The target is an 8-oxo-dGTP diphosphatase from Salinivibrio, a type of enzyme that hydrolyses oxidised guanine nucleotides before they enter DNA. The site considered here consists of β-strands and an adjoining loop, and the binder is a 124-residue nanobody.

Target sequence: MKPSKQSSPIRVVAGVAMYDKQVLVAQRQPDAQFISWWEFPGGKVELGETDQQALKREWLEEFGVEIQVGAPIIETEFDYGDKVIVLCSFWCEIIDGTLALNQHQAVYWSDPHRLDAGTFSAADRPLIDALRHRLESLPTSESAGVTDAIVSGA

Starting nanobody: EVQLVESGGGVVQPGGSLRLSCAASGFNIDDSFMEWVRQAPGKGPEWVSSIFARINLILYADSVKGRFTISRDNSKNTLYLQMNSLRPEDTALYYCARGKGNYVIKGEINADYSSQGTLVTVSS

Backbone model:
Amino acid sequence: MKPSKQSSPIRVVAGVAMYDKQVLVAQRQPDAQFISWWEFPGGKVELGETDQQALKREWLEEFGVEIQVGAPIIETEFDYGDKVIVLCSFWCEIIDGTLALNQHQAVYWSDPHRLDAGTFSAADRPLIDALRHRLESLPTSESAGVTDAIVSGA
Amino acid sequence: EVQLVESGGGVVQPGGSLRLSCAASGFNIDDSFMEWVRQAPGKGPEWVSSIFARINLILYADSVKGRFTISRDNSKNTLYLQMNSLRPEDTALYYCARGKGNYVIKGEINADYSSQGTLVTVSS
Repeated sequence: MKPSKQSSPIRVVAGVAMYDKQVLVAQRQPDAQFISWWEFPGGKVELGETDQQALKREWLEEFGVEIQVGAPIIETEFDYGDKVIVLCSFWCEIIDGTLALNQHQAVYWSDPHRLDAGTFSAADRPLIDALRHRLESLPTSESAGVTDAIVSGA
Repeated sequence: EVQLVESGGGVVQPGGSLRLSCAASGFNIDDSFMEWVRQAPGKGPEWVSSIFARINLILYADSVKGRFTISRDNSKNTLYLQMNSLRPEDTALYYCARGKGNYVIKGEINADYSSQGTLVTVSS
């Protein structure tokens, strides 16, 4: 039995770190599904946390770094039927520590116009669109690498 | 002209330390992923470590984590690998490489230029 109930939405945060008009994305290590997703790193907001506290905690756990959380980018709601997710994304900046990959297998930075949205979860696609609208496409061919890898790995 | 010239290899006892250097010319090492790679006798190349200074990223292979430290000195355009607590299985030809593109995958070598290599021998 799967009752449709009015529960509080699950709040999830994501951080977008930018370098030279390119945004940092990371690919999670494969699990039993053999599927590796690209994402803007973050996670669930735990009881008693603000969005900013959750994002700082997630980046410390996942990458071993301290971040400064900046302005919100977009907030989107995604309904899975039995639960509702609210994804809140923020600009962020690494202010201390050396970025390591504790839960991810790869990191890439790219012009958002070169990202393959099909290799991200559906919940991340509105964020990609928002970034594309806020950032002009880079004119150089030297930044094409992730598009090639993502297309082959879909 | 891109050049990578490494040095610092040699023979060391187990538990010892060595520091490898890789001097780069023709590009700024802070603008690229830089890597250390090793090739043991009779084996294929093995990724050891990567650094991308502009985003403060440093990665290590599990086999060297906690023992090896990658670093760089931008004023000398030079990459380093400090190797501590060396083991016989660390015996290999070590070379530095410039990363290809703007991504790194743990465990995979992604390079468009590499040095010739310096031999490190850890004798028991």

Residues are numbered sequentially along each chain, without an antibody numbering scheme. All structures and outcomes described here are computed predictions, and none comes from experiment.

Two stretches of the starting nanobody meet the target. CDR2 residues 54 to 59 lie along the target loop from Gly97 to Leu101 and also reach its Tyr19 and Trp109. Binder residues 102 to 106 run beside a target strand, forming backbone hydrogen bonds with its Gln105, Val107 and Trp109. Each variant is built on and compared with the working design, the best one up to that point.

## Ile58Tyr + Val104Asn

Binder Ile58 rests against target Thr98 and shares a backbone hydrogen bond with Leu99, while binder Val104 pairs with the backbone of target Val107. In the model, mutating both seems to hurt binding severely, and the variant is dropped. No reliable pose emerges, and the damage cannot be assigned to either mutation.

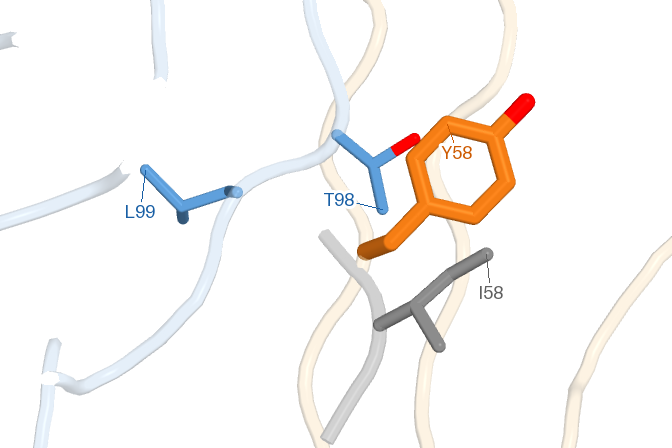
Ile58Tyr beside target Thr98 and Leu99, with the old side chain in gray, the new one in orange and target residues in blue. These views use one predicted model apiece and draw its polar contacts as dashes; the text counts only contacts that most of the models share.

## Ala111Ser

Binder Ala111 has no steady contact with the target. Ala111Ser appears neutral for predicted binding and is not kept. Serine finds no lasting partner either, which probably explains the indifference.

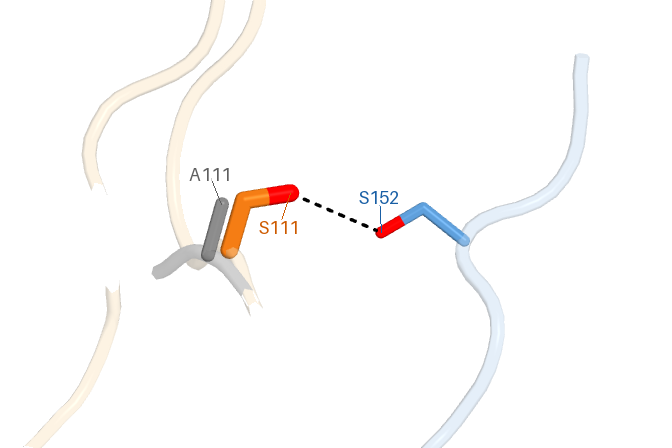
Ala111Ser with target Ser152.

## Asn102Leu

Binder Asn102 lies against target Tyr108 and hydrogen-bonds to the Trp109 backbone through both its main chain and its side chain. Asn102Leu is expected to weaken binding and is set aside. The complex can no longer be placed with confidence. Leucine is similar in size but has no amide, so the missing side-chain bond is a plausible cause.

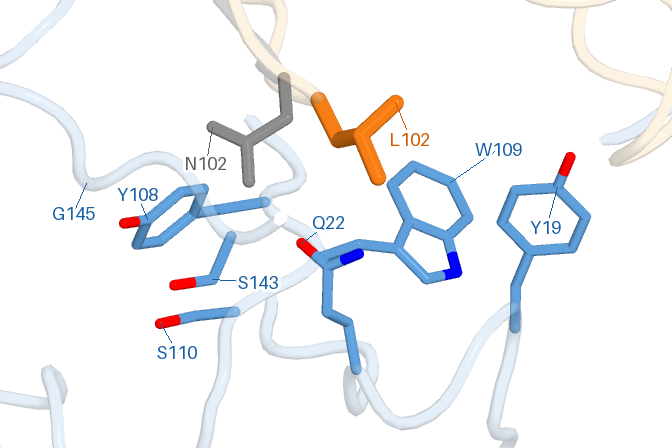
Asn102Leu among target residues including Gln22, Tyr108 and Trp109.

## Arg54Lys

Arg54 in CDR2 leans on target Tyr19. Predicted affinity is about the same after Arg54Lys, and arginine stays. Lysine touches the same ring, suggesting that either long, positive side chain serves.

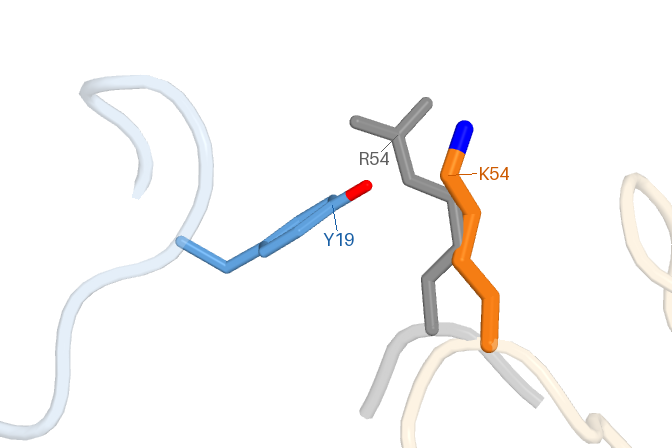
Arg54Lys beside target Tyr19.

## Ala53Ser

Ala53, also in CDR2, makes no persistent target contact. The computed consequence of Ala53Ser is stronger binding, and it enters the working design. Serine makes no steady contact either, so the interface does not explain the gain.

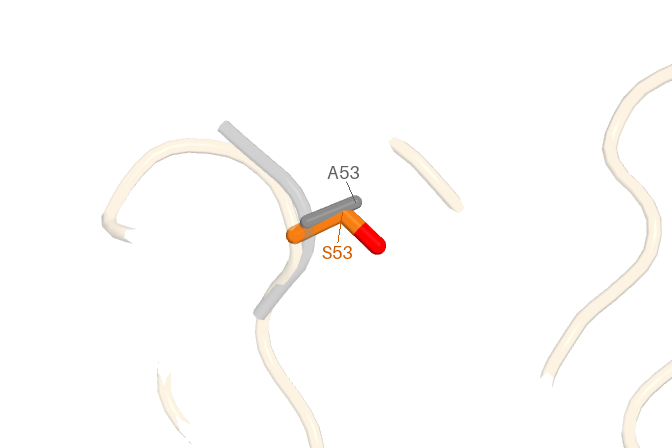
Ala53Ser, with no target residue near enough to be drawn.

## Leu57Ile + Ile105Arg

Binder Leu57 touches target Leu99 and Val107, and binder Ile105 covers target Ala106. The double variant underperforms the working design in predicted binding and is discarded.

The pose shifts. Ile57 keeps target Leu99 but trades Val107 for Trp109, while Arg105 retains target Ala106 and adds hydrogen bonds to Gln27 and Gln105. Binder Tyr103 also reaches target Trp38. The new contacts may come at the price of a poorer overall fit, although neither mutation is isolated.

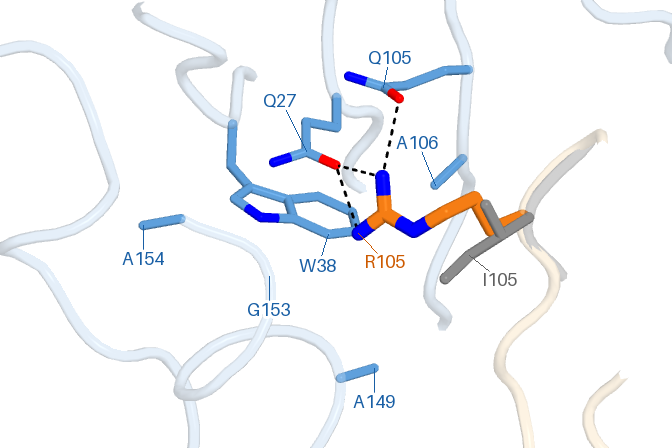
Ile105Arg among target residues including Gln27, Trp38, Gln105 and Ala106.

## Val104Trp

Binder Val104 pairs with the backbone of target Val107 and, in the working design, touches target Trp109. Val104Trp seems to hurt modelled binding greatly, so valine remains. No dependable pose is found. The bulky indole probably cannot fit while the two backbones stay paired.

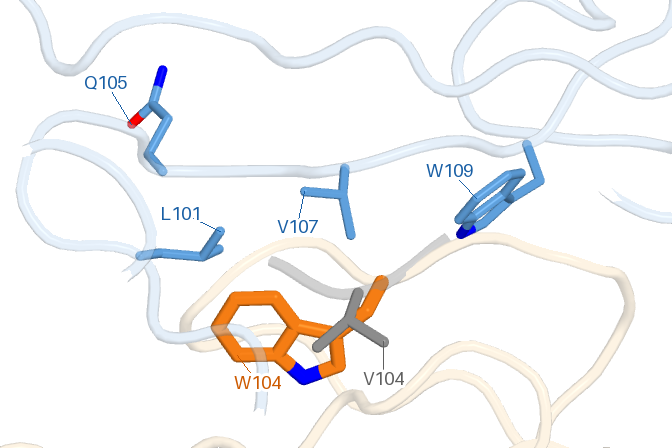
Val104Trp with target Leu101, Gln105, Val107 and Trp109.

## Ile105Val

Binder Ile105 sits against target Ala106. Ile105Val appears to boost predicted binding and is carried forward. Valine keeps the same contact with one carbon fewer. A compact, β-branched residue may suit this strand pairing, though the contacts themselves reveal no cause.

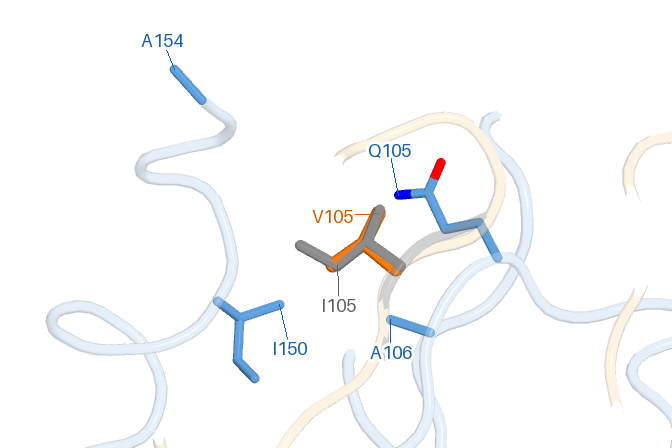
Ile105Val with target Gln105, Ala106, Ile150 and Ala154.

## Asn102Gly + Lys106Pro

Binder Asn102 touches target Tyr108 and Trp109 and bonds to the latter's backbone. Binder Lys106 contacts target Leu101 and Gln105 and hydrogen-bonds to the backbone of each. Replacing both is expected to weaken binding sharply, and the variant is dropped.

Its pose is uncertain. Glycine removes the amide and proline lacks a backbone NH, so both ends of the paired segment may loosen.

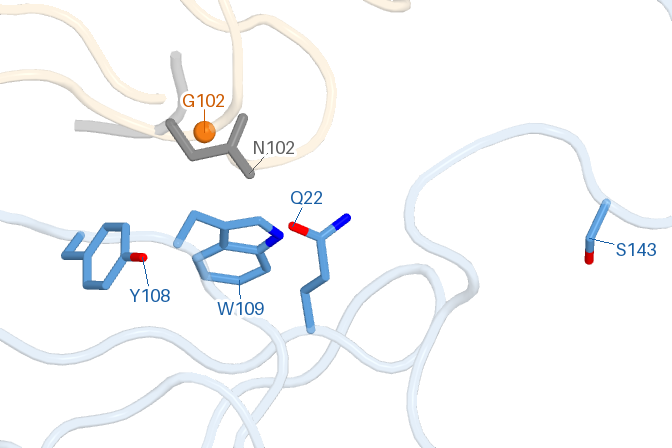
Asn102Gly with target Gln22, Tyr108, Trp109 and Ser143.

## Ile58Ala

Binder Ile58 rests on target Thr98. Computed affinity increases with Ile58Ala, which joins the working design. Alanine only grazes target Thr98 and Leu99, suggesting that a large hydrophobic group is unnecessary beside the polar threonine and may hinder the loop's approach.

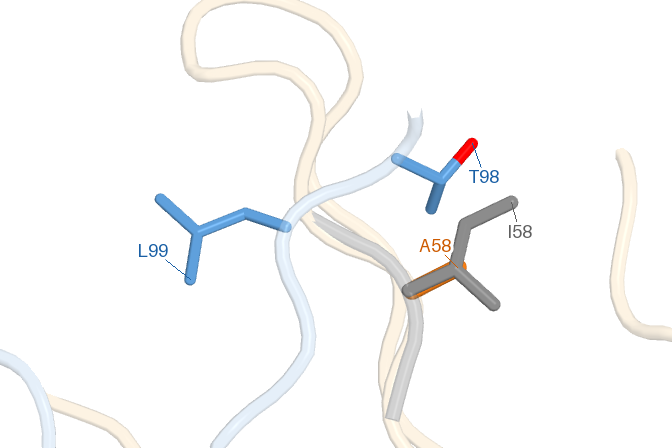
Ile58Ala beside target Thr98 and Leu99.

## Val104Ala + Lys106Pro

Binder Val104 engages target Val107 and Trp109, while binder Lys106 holds target Leu101 and Gln105. The predicted consequence of this pair is much weaker binding, and neither mutation is kept. The model settles on no trustworthy pose. Both variants containing Pro106 fare badly, consistent with disrupted backbone pairing, but lost packing at position 104 could also contribute.

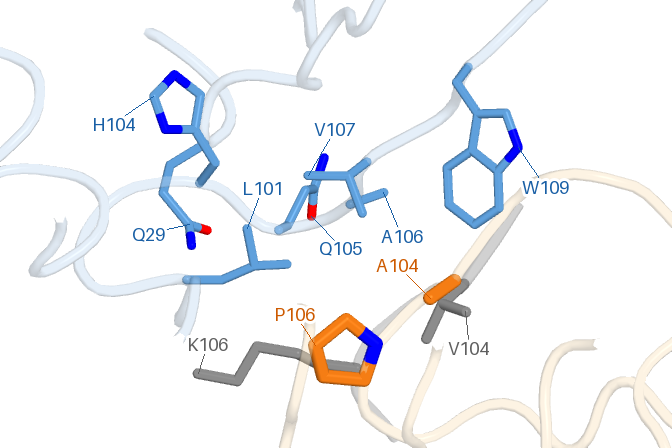
Val104Ala + Lys106Pro among target residues including Leu101, Gln105, Val107 and Trp109.

## Arg54Lys in a new background

Binder Arg54 now only brushes target Tyr19. The Arg54Lys variant parallels the working design in modelled binding and is not adopted. Lysine touches the ring just as lightly, and a new contact between binder Tyr103 and target Ile150 brings no evident benefit.

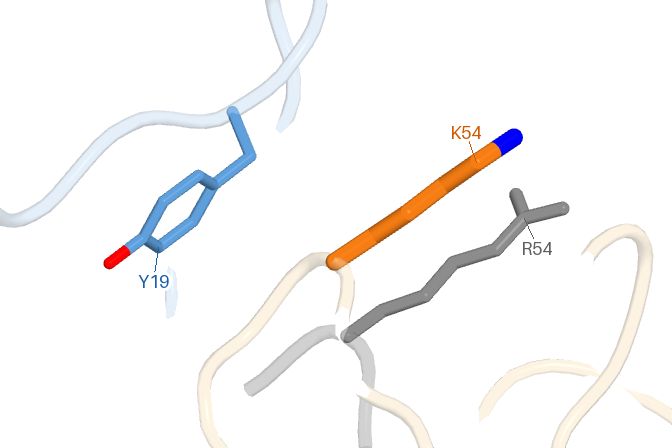
Arg54Lys with target Tyr19.

## Leu59Ile

Leu59 in CDR2 lies against target Ala100 and Leu101. Leu59Ile seems to hurt predicted binding, so leucine stays. Isoleucine keeps both partners, and binder Ala58 gains a backbone hydrogen bond with target Leu99. These contacts do not account for the loss, though branching nearer the backbone may fit the loop less well.

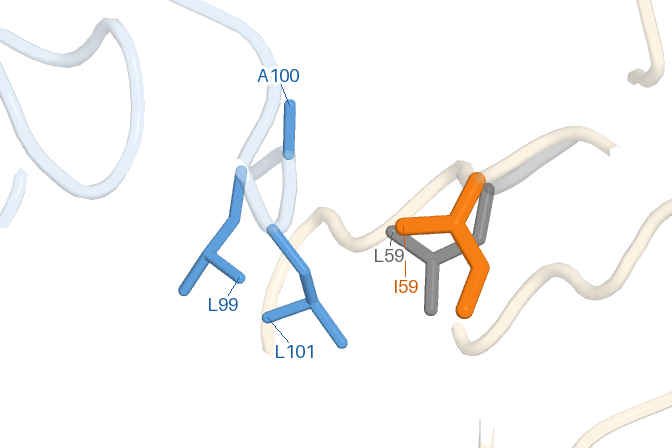
Leu59Ile with target Leu99, Ala100 and Leu101.

## Tyr103Val + Lys106Leu

Binder Tyr103 touches target Tyr108. Binder Lys106 lies against target Leu101 and Gln105, bonding to the former's backbone through its side chain and to the latter's through its main chain. Together the mutations appear to boost computed binding, and both are retained.

Val103 still meets target Tyr108. Leu106 loses the side-chain bond but preserves the packing and backbone pairing, and binder Asn102 gains another hydrogen bond to target Trp109. Leucine may be a better neighbour than a charged residue for the nonpolar target Leu101, but neither mutation can be credited alone.

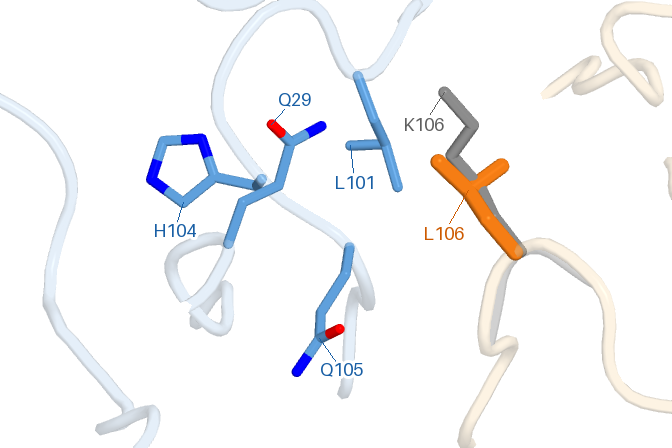
Lys106Leu with target Gln29, Leu101, His104 and Gln105.

## Asn102Gly

Binder Asn102 now nestles against target Tyr108 and Trp109 and is hydrogen-bonded to the latter. Asn102Gly is expected to weaken binding greatly and is rejected.

Glycine keeps only the backbone pairing with target Trp109. Binder Asn56 and Val104 also lose their packing against target Ile94 and Trp109, respectively. New hydrogen bonds from CDR2 to target Tyr19, Gly97 and Leu99 do not compensate. Taken with the leucine result, this suggests that the asparagine side chain anchors the segment.

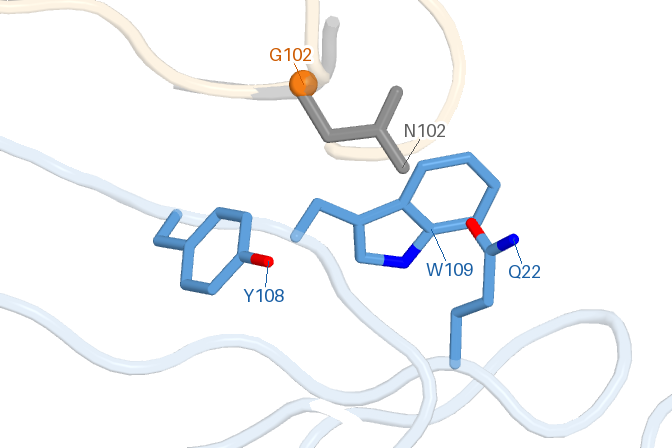
Asn102Gly with target Gln22, Tyr108 and Trp109.

## Asn102Gly + Val103Tyr

Binder Asn102 holds target Tyr108 and Trp109, and binder Val103 touches the same tyrosine. Predicted affinity decreases when both are mutated, leaving the working design unchanged.

Gly102 again keeps only its backbone bond, and Tyr103 meets target Tyr108. CDR2 gains hydrogen bonds to target Gly97 and Leu99, but binder Asn56, Leu57 and Val104 lose packing against target Ile94, Val107 and Trp109, respectively. The decline is milder than with Asn102Gly alone, so tyrosine may partly offset the missing side chain.

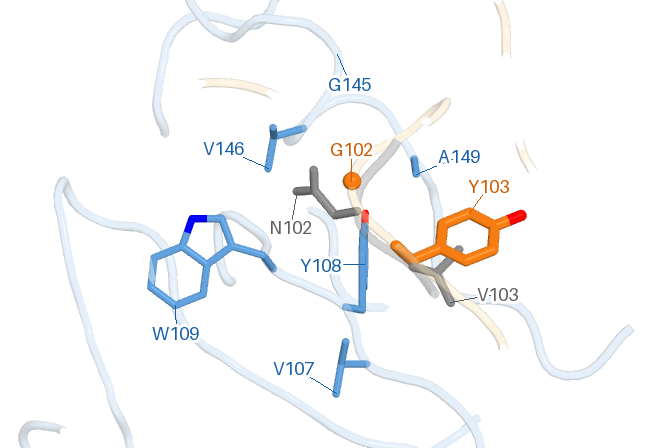
Asn102Gly + Val103Tyr, with the old binder laid onto the new pose, near target residues including Val107, Tyr108 and Trp109.

## The resulting design

The best design carries Ala53Ser + Ile58Ala + Tyr103Val + Ile105Val + Lys106Leu. It is predicted to bind far better than the starting nanobody, and its interface is modelled with confidence.

Final sequence: EVQLVESGGGVVQPGGSLRLSCAASGFNIDDSFMEWVRQAPGKGPEWVSSIFSRINLALYADSVKGRFTISRDNSKNTLYLQMNSLRPEDTALYYCARGKGNVVVLGEINADYSSQGTLVTVSS

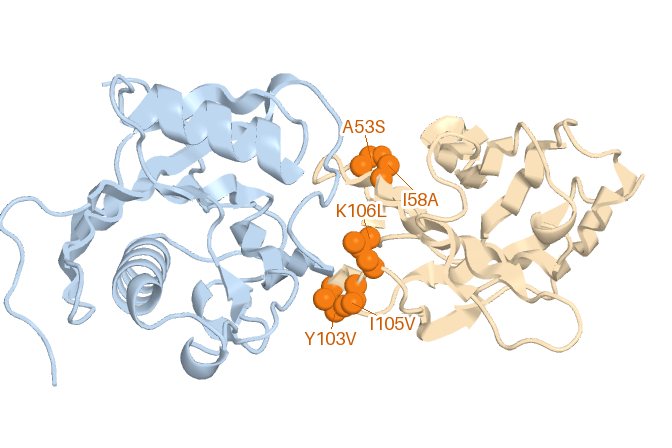
The final complex, with the target in pale blue, the binder in pale orange and side chains that differ from the start as orange spheres.

The predictions favor a binder whose residues 102, 104 and 106 pair with the backbone of target Trp109, Val107 and Gln105. Position 102 prefers asparagine, which both packs and hydrogen-bonds. Valine suits 104 and 105, and valine at 103 with leucine at 106 is favored as a pair. Binder Phe33, Phe52 and Ile55 add hydrophobic packing around target Trp109.

Along the target loop, binder Asn56 supplies a backbone bond, and leucines at 57 and 59 cover target Leu99 to Leu101. Alanine is favored at binder position 58 and serine at 53, while 54 accepts arginine or lysine. The predictions argue against glycine or leucine at 102, tryptophan at 104 and isoleucine at 59. Proline at 106 also looks best avoided, although it appears only alongside other mutations.